Mutational analysis of a nanobody designed against a DUF2493 domain-containing protein

The target is a DUF2493 domain-containing protein from Chloracidobacterium sp., and the sequence used may represent one domain of it. Its site spans helices, strands and adjoining loops. The binder is a 120-residue nanobody, and both chains are numbered sequentially, without an antibody numbering scheme.

Target sequence: MKMMISGSRTIDSYELLDTAVTESGWEPTEILSGGASGVDTLAEQYAEQHGLPVTVFRPNWALHKRGAGHRRNEEMVIACDVLVALWDGNSRGTAQAVEFARRQGKDVYVKVARP

Starting nanobody sequence: QVQLQESGGGSVQAGGSLRLSCVASGSVSSSDDFDWYRQAPGKQRELVAGIFPDGAALYGDFVKGRFTISRDNAKNTVYLQMDSLKPEDTAVYYCAARRRVPGGPQETYWGHGTQVTVSS

In the starting complex, CDR1 faces the target's helical Arg102, and CDR2 lies against its strand residues Trp87, Val110 and Val112. CDR3 reaches the target's helix-to-loop segment from Glu23 to Trp26 and its strand from Asp107 to Tyr109. All structures and effects on binding come from computational prediction, and none is measured. Each step mutates the best nanobody so far, called the template, and is compared with it.

Step 1 evaluates D33E in CDR1 with Q106N in CDR3, and the result is a tighter predicted binder than the starting design. Glu33 keeps the salt bridge to target Arg102, while the shorter Asn106 keeps the hydrogen bonds to target Asp107 and the Val108 backbone. Elsewhere, binder Phe52 trades target Arg102 for Val112, binder Leu58 gains target Trp87, and CDR3 loses hydrogen bonds to target Glu23 and Gly25. The interface may settle into a better fit, but neither mutation can be credited alone. Both enter the template.

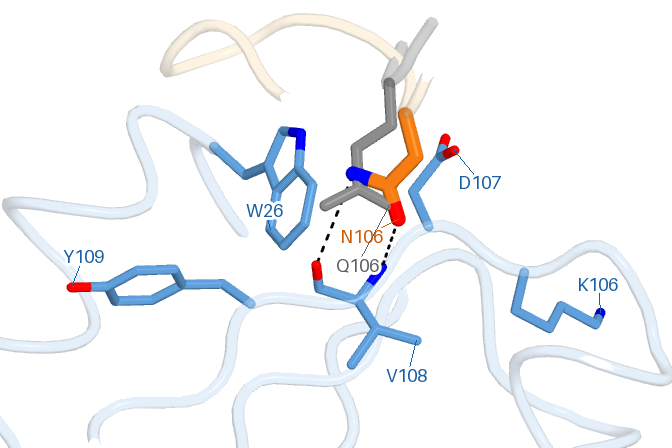
Q106N near target Asp107, Val108 and Tyr109, with the old side chain in gray, the new one in orange and target residues in blue. In every panel, a dashed line is a polar contact in that particular model; the text counts only contacts that most of the models share.

In step 2, scoring of R100K in CDR3 places its predicted binding below the template's. Like arginine, lysine hydrogen bonds to the backbone of target Ser24 and rests against Ser24 and Tyr109, and it also reaches Trp26. The contacts do not explain the decline, but preserving them along with the positive charge is evidently not enough.

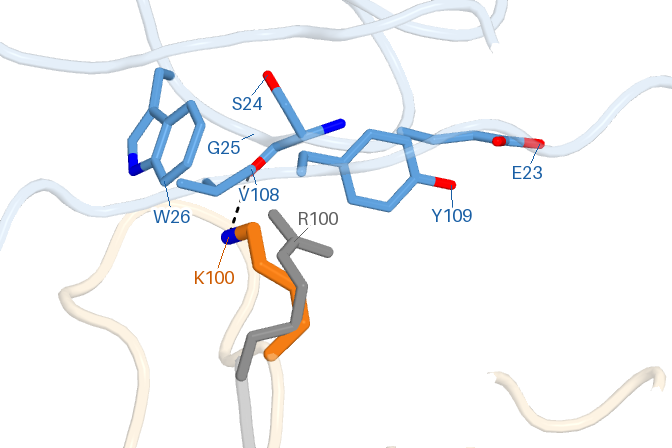
R100K beside target Ser24, Trp26 and Tyr109.

Step 3 models R100E, which appears to impair binding severely. The complex can no longer be placed reliably, so no new contacts can be assigned. Glutamate cannot ordinarily donate a hydrogen bond to the backbone of target Ser24 as arginine does, and its charge may be unwelcome near target Glu23.

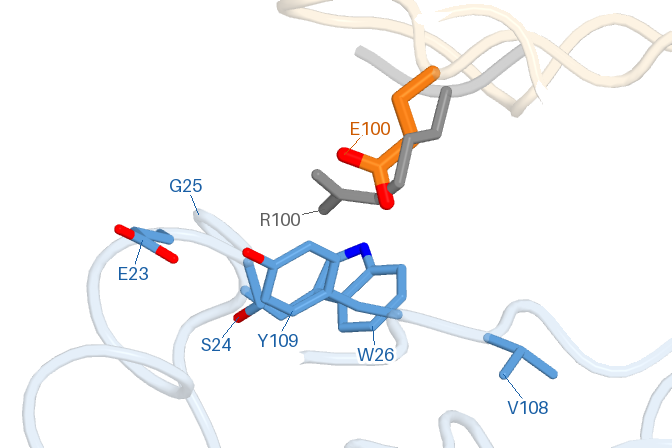
R100E overlaid on the template's pose, near target Glu23, Ser24 and Tyr109.

Step 4 evaluates G103A with G104R in CDR3, giving a far looser predicted binder. In the template, these glycines use their backbones to hydrogen bond with target Ser24 and Trp26, whereas the variant has no dependable binding mode. Added side chains may crowd this close approach or restrict the loop's shape, although the pair does not reveal which mutation is responsible.

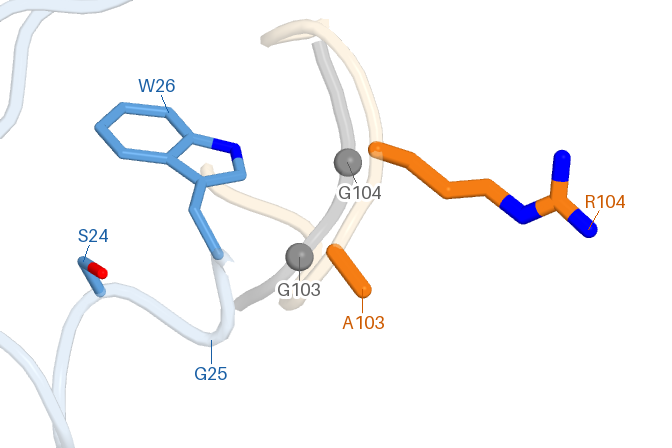
G103A and G104R beside target Ser24, Gly25 and Trp26.

In step 5, scoring of D54G in CDR2 with P102R in CDR3 puts predicted binding about level with the template's. Gly54 gives up aspartate's contact with target Val112 and its salt bridge to Arg114. Where proline only grazes the target, the new arginine meets Gly25 and hydrogen bonds to the Thr22 backbone. The changes may offset each other, or both may matter little. The template is unchanged.

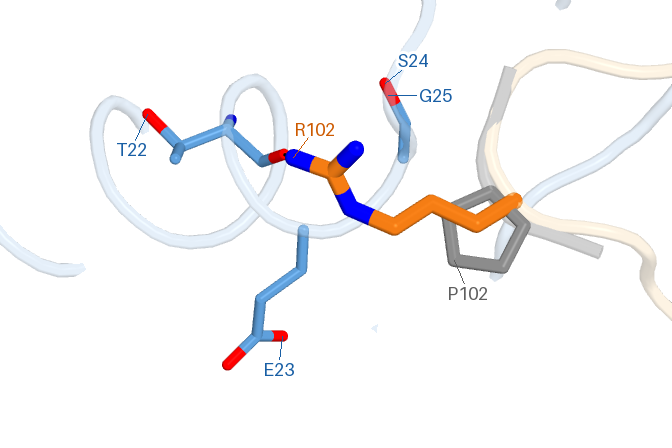
P102R beside target Thr22, Glu23, Ser24 and Gly25.

Step 6 models G103S, and it appears to weaken binding sharply. Gly103 makes a backbone-to-backbone hydrogen bond with target Ser24, but with serine the placement of the whole nanobody becomes uncertain. Even a small side chain thus seems poorly tolerated, consistent with step 4, perhaps because the loop needs a backbone conformation most accessible to glycine.

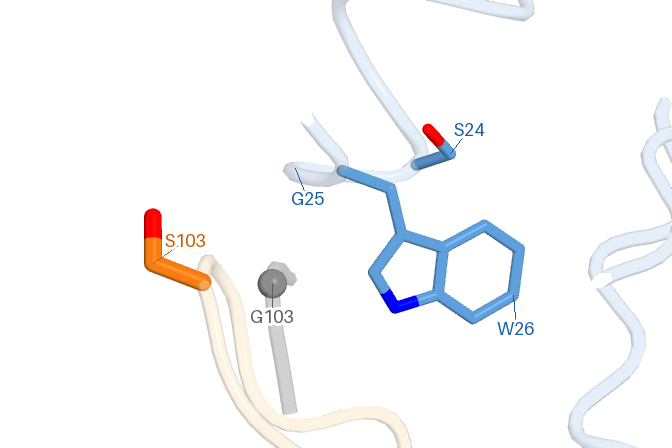
G103S beside target Ser24, Gly25 and Trp26.

Step 7 evaluates P105K with N106Q in CDR3, and the resulting nanobody is predicted to bind much more loosely. Pro105 only brushes target Asp107, and lysine finds no stable partner. Gln106 keeps the hydrogen bond to the target's Val108 backbone but loses Asp107, and binder Gly103 loses its bond to target Ser24. Proline may help to shape the loop, though its removal cannot be separated from the return to glutamine.

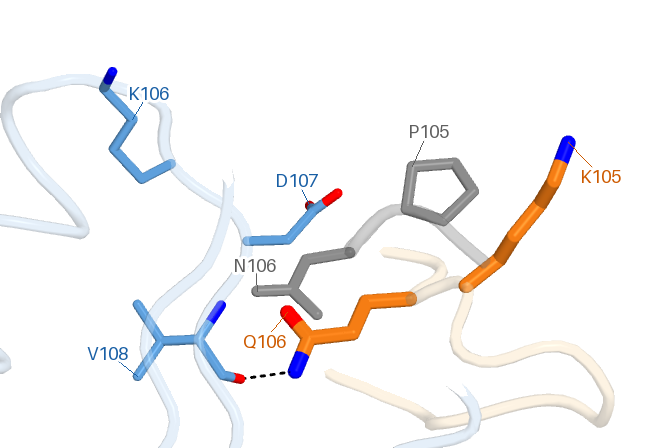
P105K and N106Q near target Lys106, Asp107 and Val108.

In step 8, scoring of R100S with P105F places predicted binding far below the template's, and the model finds no convincing arrangement of the complex. Serine is probably too short to replace arginine against target Ser24 and Tyr109, while phenylalanine removes proline's backbone constraint near target Asp107. Either could account for the loss.

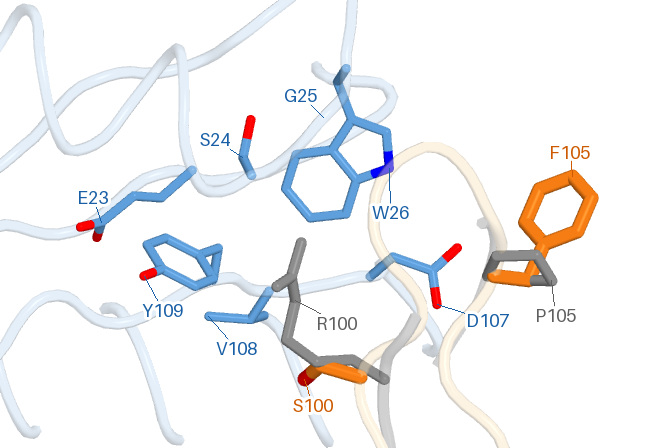
R100S and P105F near target Ser24, Tyr109 and Asp107.

Step 9 models A56D with L58I in CDR2, which together appear to impair binding greatly. In the template, Ala56 touches target Val112 and Leu58 lies against target Trp87 and Val98, but the variant cannot be positioned with confidence. A charge beside this hydrophobic surface may be costly, as may isoleucine's branching close to the backbone.

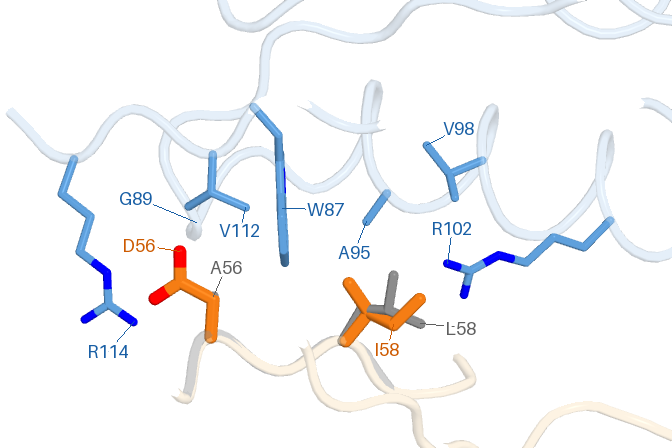
A56D and L58I overlaid on the template's pose, near target Trp87, Val98 and Val112.

Step 10 evaluates P102K, giving a binder predicted to be about as tight as the template. Lysine rests against target Gly25, which proline scarcely reaches, and binder Arg100 regains a hydrogen bond to the target's Glu23 backbone. As in step 5, extra contacts at this edge bring no evident benefit, and proline is retained.

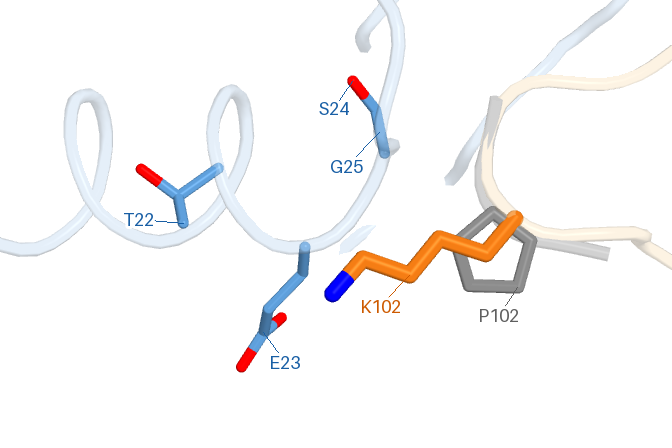
P102K beside target Glu23, Ser24 and Gly25.

In step 11, scoring of R100H places predicted binding above the template's. Histidine preserves the hydrogen bond to the target's Ser24 backbone and the contacts with Ser24 and Tyr109, and adds Trp26. Lysine reaches the same residues in step 2 without benefit, so the added contact alone is not the explanation. A compact, largely neutral ring may fit by the target's aromatic side chains better than a long, charged chain. His100 joins the template.

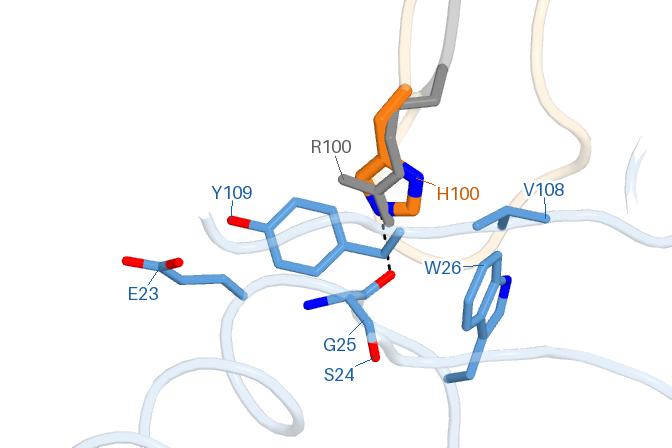
R100H beside target Ser24, Trp26 and Tyr109.

Step 12 models D54M with H100V, and the pair appears to weaken binding. Met54 loses the salt bridge to target Arg114 and makes no lasting contact in exchange. Val100 keeps only target Tyr109, losing Trp26 and the hydrogen bond to Ser24, which its side chain cannot form. Binder Asp35 gains a salt bridge to target Arg102, but this apparently does not compensate.

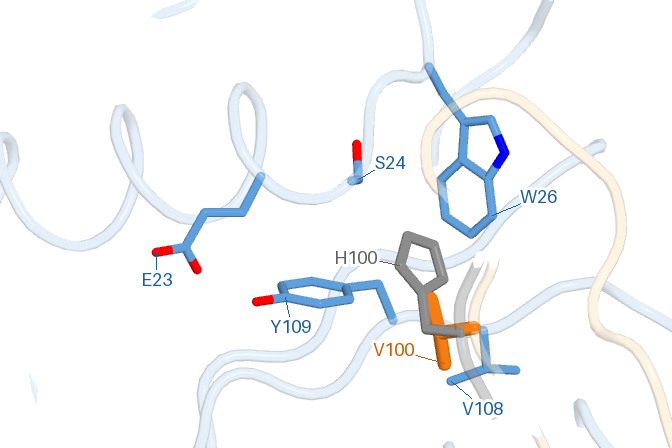
H100V near target Ser24, Trp26 and Tyr109.

Step 13 evaluates D54G alone, and predicted binding is about as tight as the template's. The salt bridge to target Arg114 disappears with nothing in its place. It therefore seems to contribute little, as is common for exposed ion pairs, which points to H100V as the likelier cause of the decline in step 12. Asp54 stays in the template.

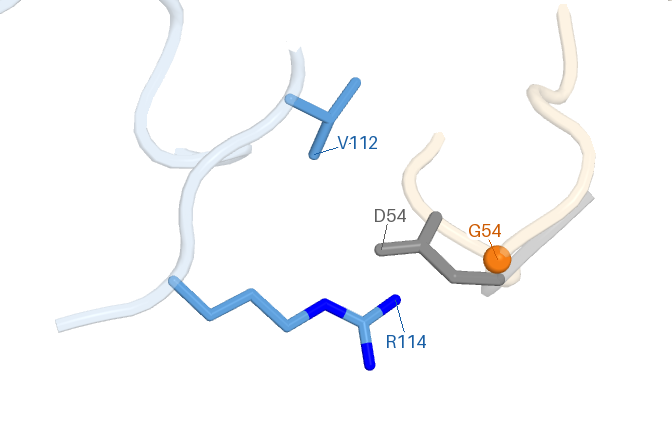
D54G near target Val112 and Arg114.

In step 14, scoring of G104I puts predicted binding below the template's. The backbone hydrogen bond from Gly104 to target Trp26 is lost, and isoleucine makes only glancing contact with that residue. Its branching next to the main chain may disfavor the geometry that the bond requires.

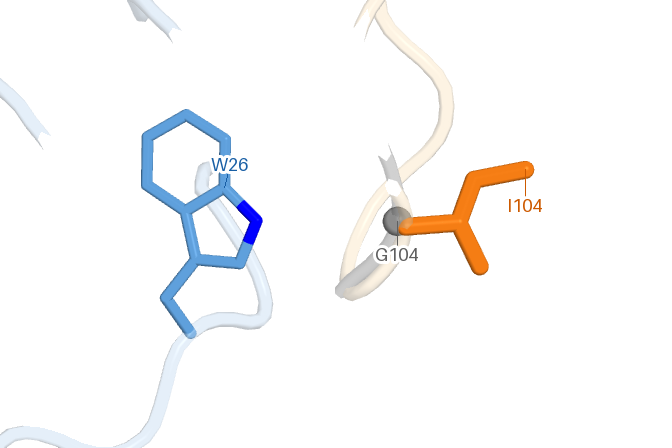
G104I beside target Trp26.

Step 15 models F52I in CDR2, which appears to impair binding. Phenylalanine covers target Trp87, Val110 and Val112, whereas isoleucine keeps Trp87 and Val112 but misses Val110. Hydrophobic character alone seems insufficient, and the reach of the flat ring probably matters.

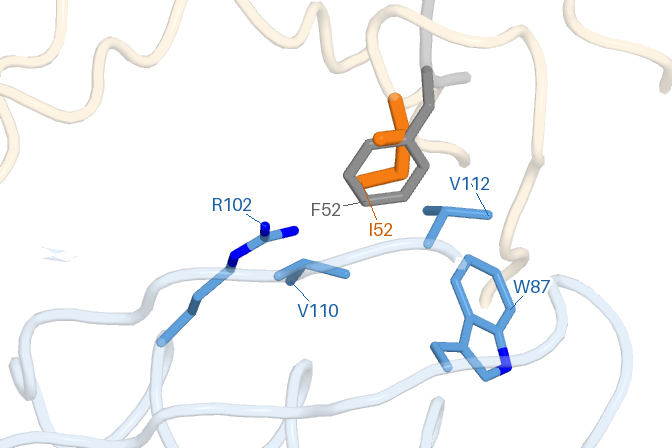
F52I against target Trp87, Val110 and Val112.

Step 16 evaluates F52S, producing a far looser predicted binder. Of the surface that phenylalanine covers, serine retains only a faint contact with target Val112. The larger loss than with isoleucine suggests that burying this hydrophobic patch is a major source of predicted affinity.

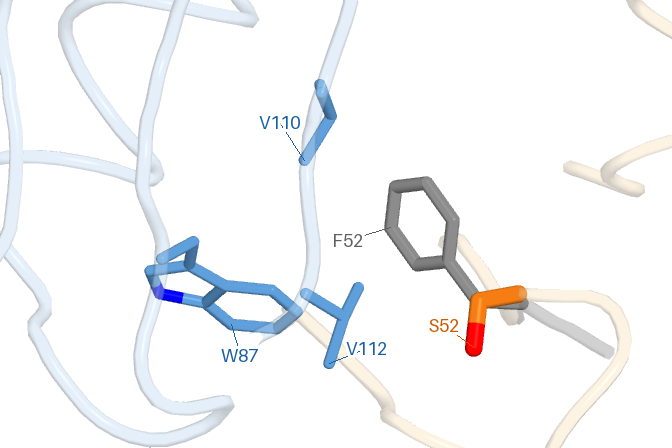
F52S near target Trp87, Val110 and Val112.

In step 17, scoring of F52W with A56D places predicted binding far below the template's. Tryptophan meets the same target residues as phenylalanine. Asp56 presses against target Val112, which alanine now only skims, and takes over the Arg114 salt bridge from binder Asp54. The contacts do not clearly explain so large a loss. A56D also features in step 9, so a charge beside the hydrophobic patch is suspect, but tryptophan's bulk may contribute too.

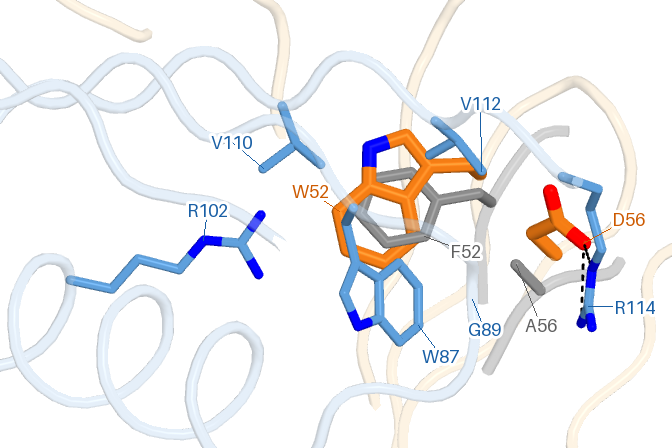
F52W and A56D near target Trp87, Val110, Val112 and Arg114.

Step 18 models D35N in CDR1 with G104Y in CDR3, and the pair appears to enhance binding. Asn35, like the aspartate it replaces, has only marginal contact with target Arg102. Tyr104 keeps the backbone hydrogen bond to target Trp26, unlike isoleucine in step 14, so that bond does not require glycine. Framework Tyr37 of the binder gains a hydrogen bond to target Glu99, possibly helped by removal of the nearby negative charge. The gain cannot be assigned to either mutation, and both enter the template.

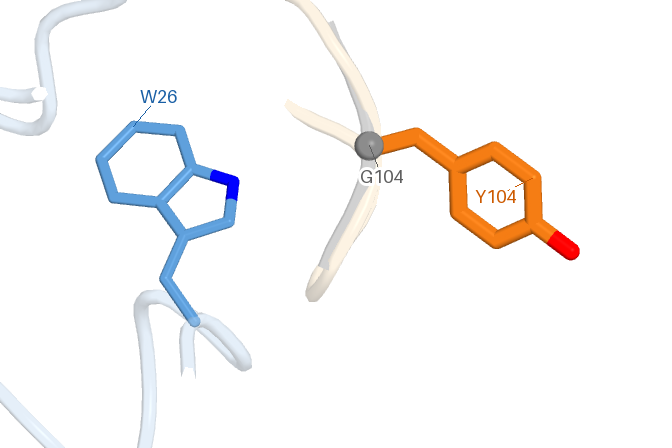
G104Y beside target Trp26.

Step 19 evaluates D54Y with R98G in CDR3, and the result is a much looser predicted binder with no reliable placement. In the template, Asp54 touches target Val112, and Arg98 lies against target Arg102 despite their like charges. Removing that repulsion might seem helpful, but glycine also removes the contact and may loosen the base of CDR3. Alternatively, tyrosine may be too bulky at position 54.

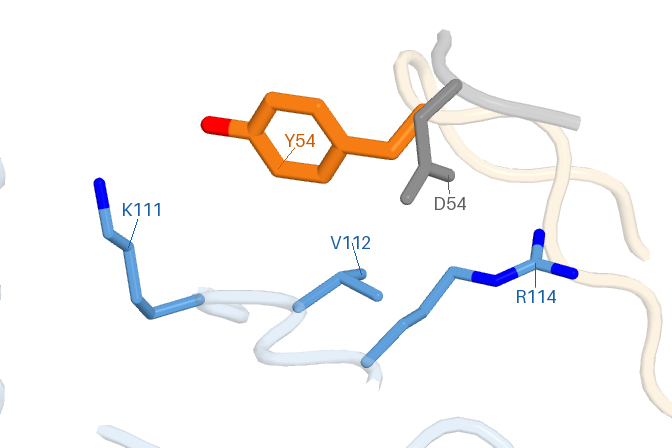
D54Y overlaid on the template's pose, near target Lys111, Val112 and Arg114.

The best design overall is the template from step 18, carrying D33E, D35N, R100H, G104Y and Q106N. It is predicted to bind far better than the starting nanobody, and its interface is modeled with confidence.

Final nanobody sequence: QVQLQESGGGSVQAGGSLRLSCVASGSVSSSDEFNWYRQAPGKQRELVAGIFPDGAALYGDFVKGRFTISRDNAKNTVYLQMDSLKPEDTAVYYCAARRHVPGYPNETYWGHGTQVTVSS

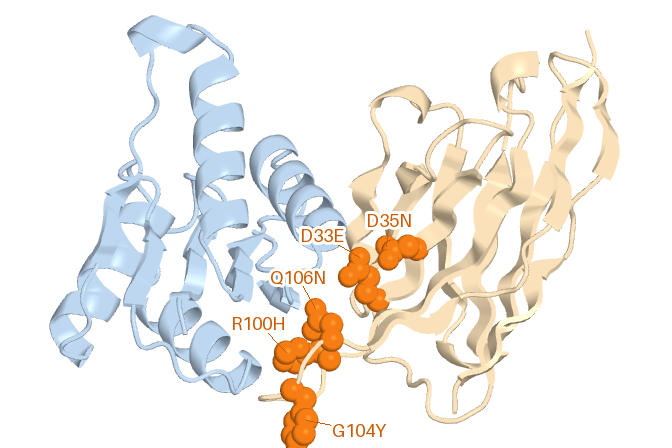
The final complex, with the target in pale blue, the nanobody in pale orange and side chains that differ from the start as orange spheres.

The predictions favor a binder that covers the target's hydrophobic Trp87, Val110 and Val112 with phenylalanine at position 52, flanked by Ala56 and Leu58. In CDR3, they favor histidine at 100, a compact hydrogen bond donor that meets target Ser24, Trp26 and Tyr109. They also favor glycine at 103 and a residue at 104 that preserves the backbone bond to target Trp26, as glycine and tyrosine do. Binder Asn106 engages target Asp107 and Val108, while binder Glu33 and Arg98 meet target Arg102 and binder Tyr37 and Leu47 meet target Glu99, though none of these is tested alone.

The predictions disfavor smaller side chains at binder position 52, glutamate or lysine at 100, serine at 103 and isoleucine at 104. Aspartate at 56 and replacement of Pro105 or Arg98 also warrant caution, on evidence from paired mutations only. Extra contacts from binder position 102 and the salt bridge from 54 to target Arg114 appear to matter little.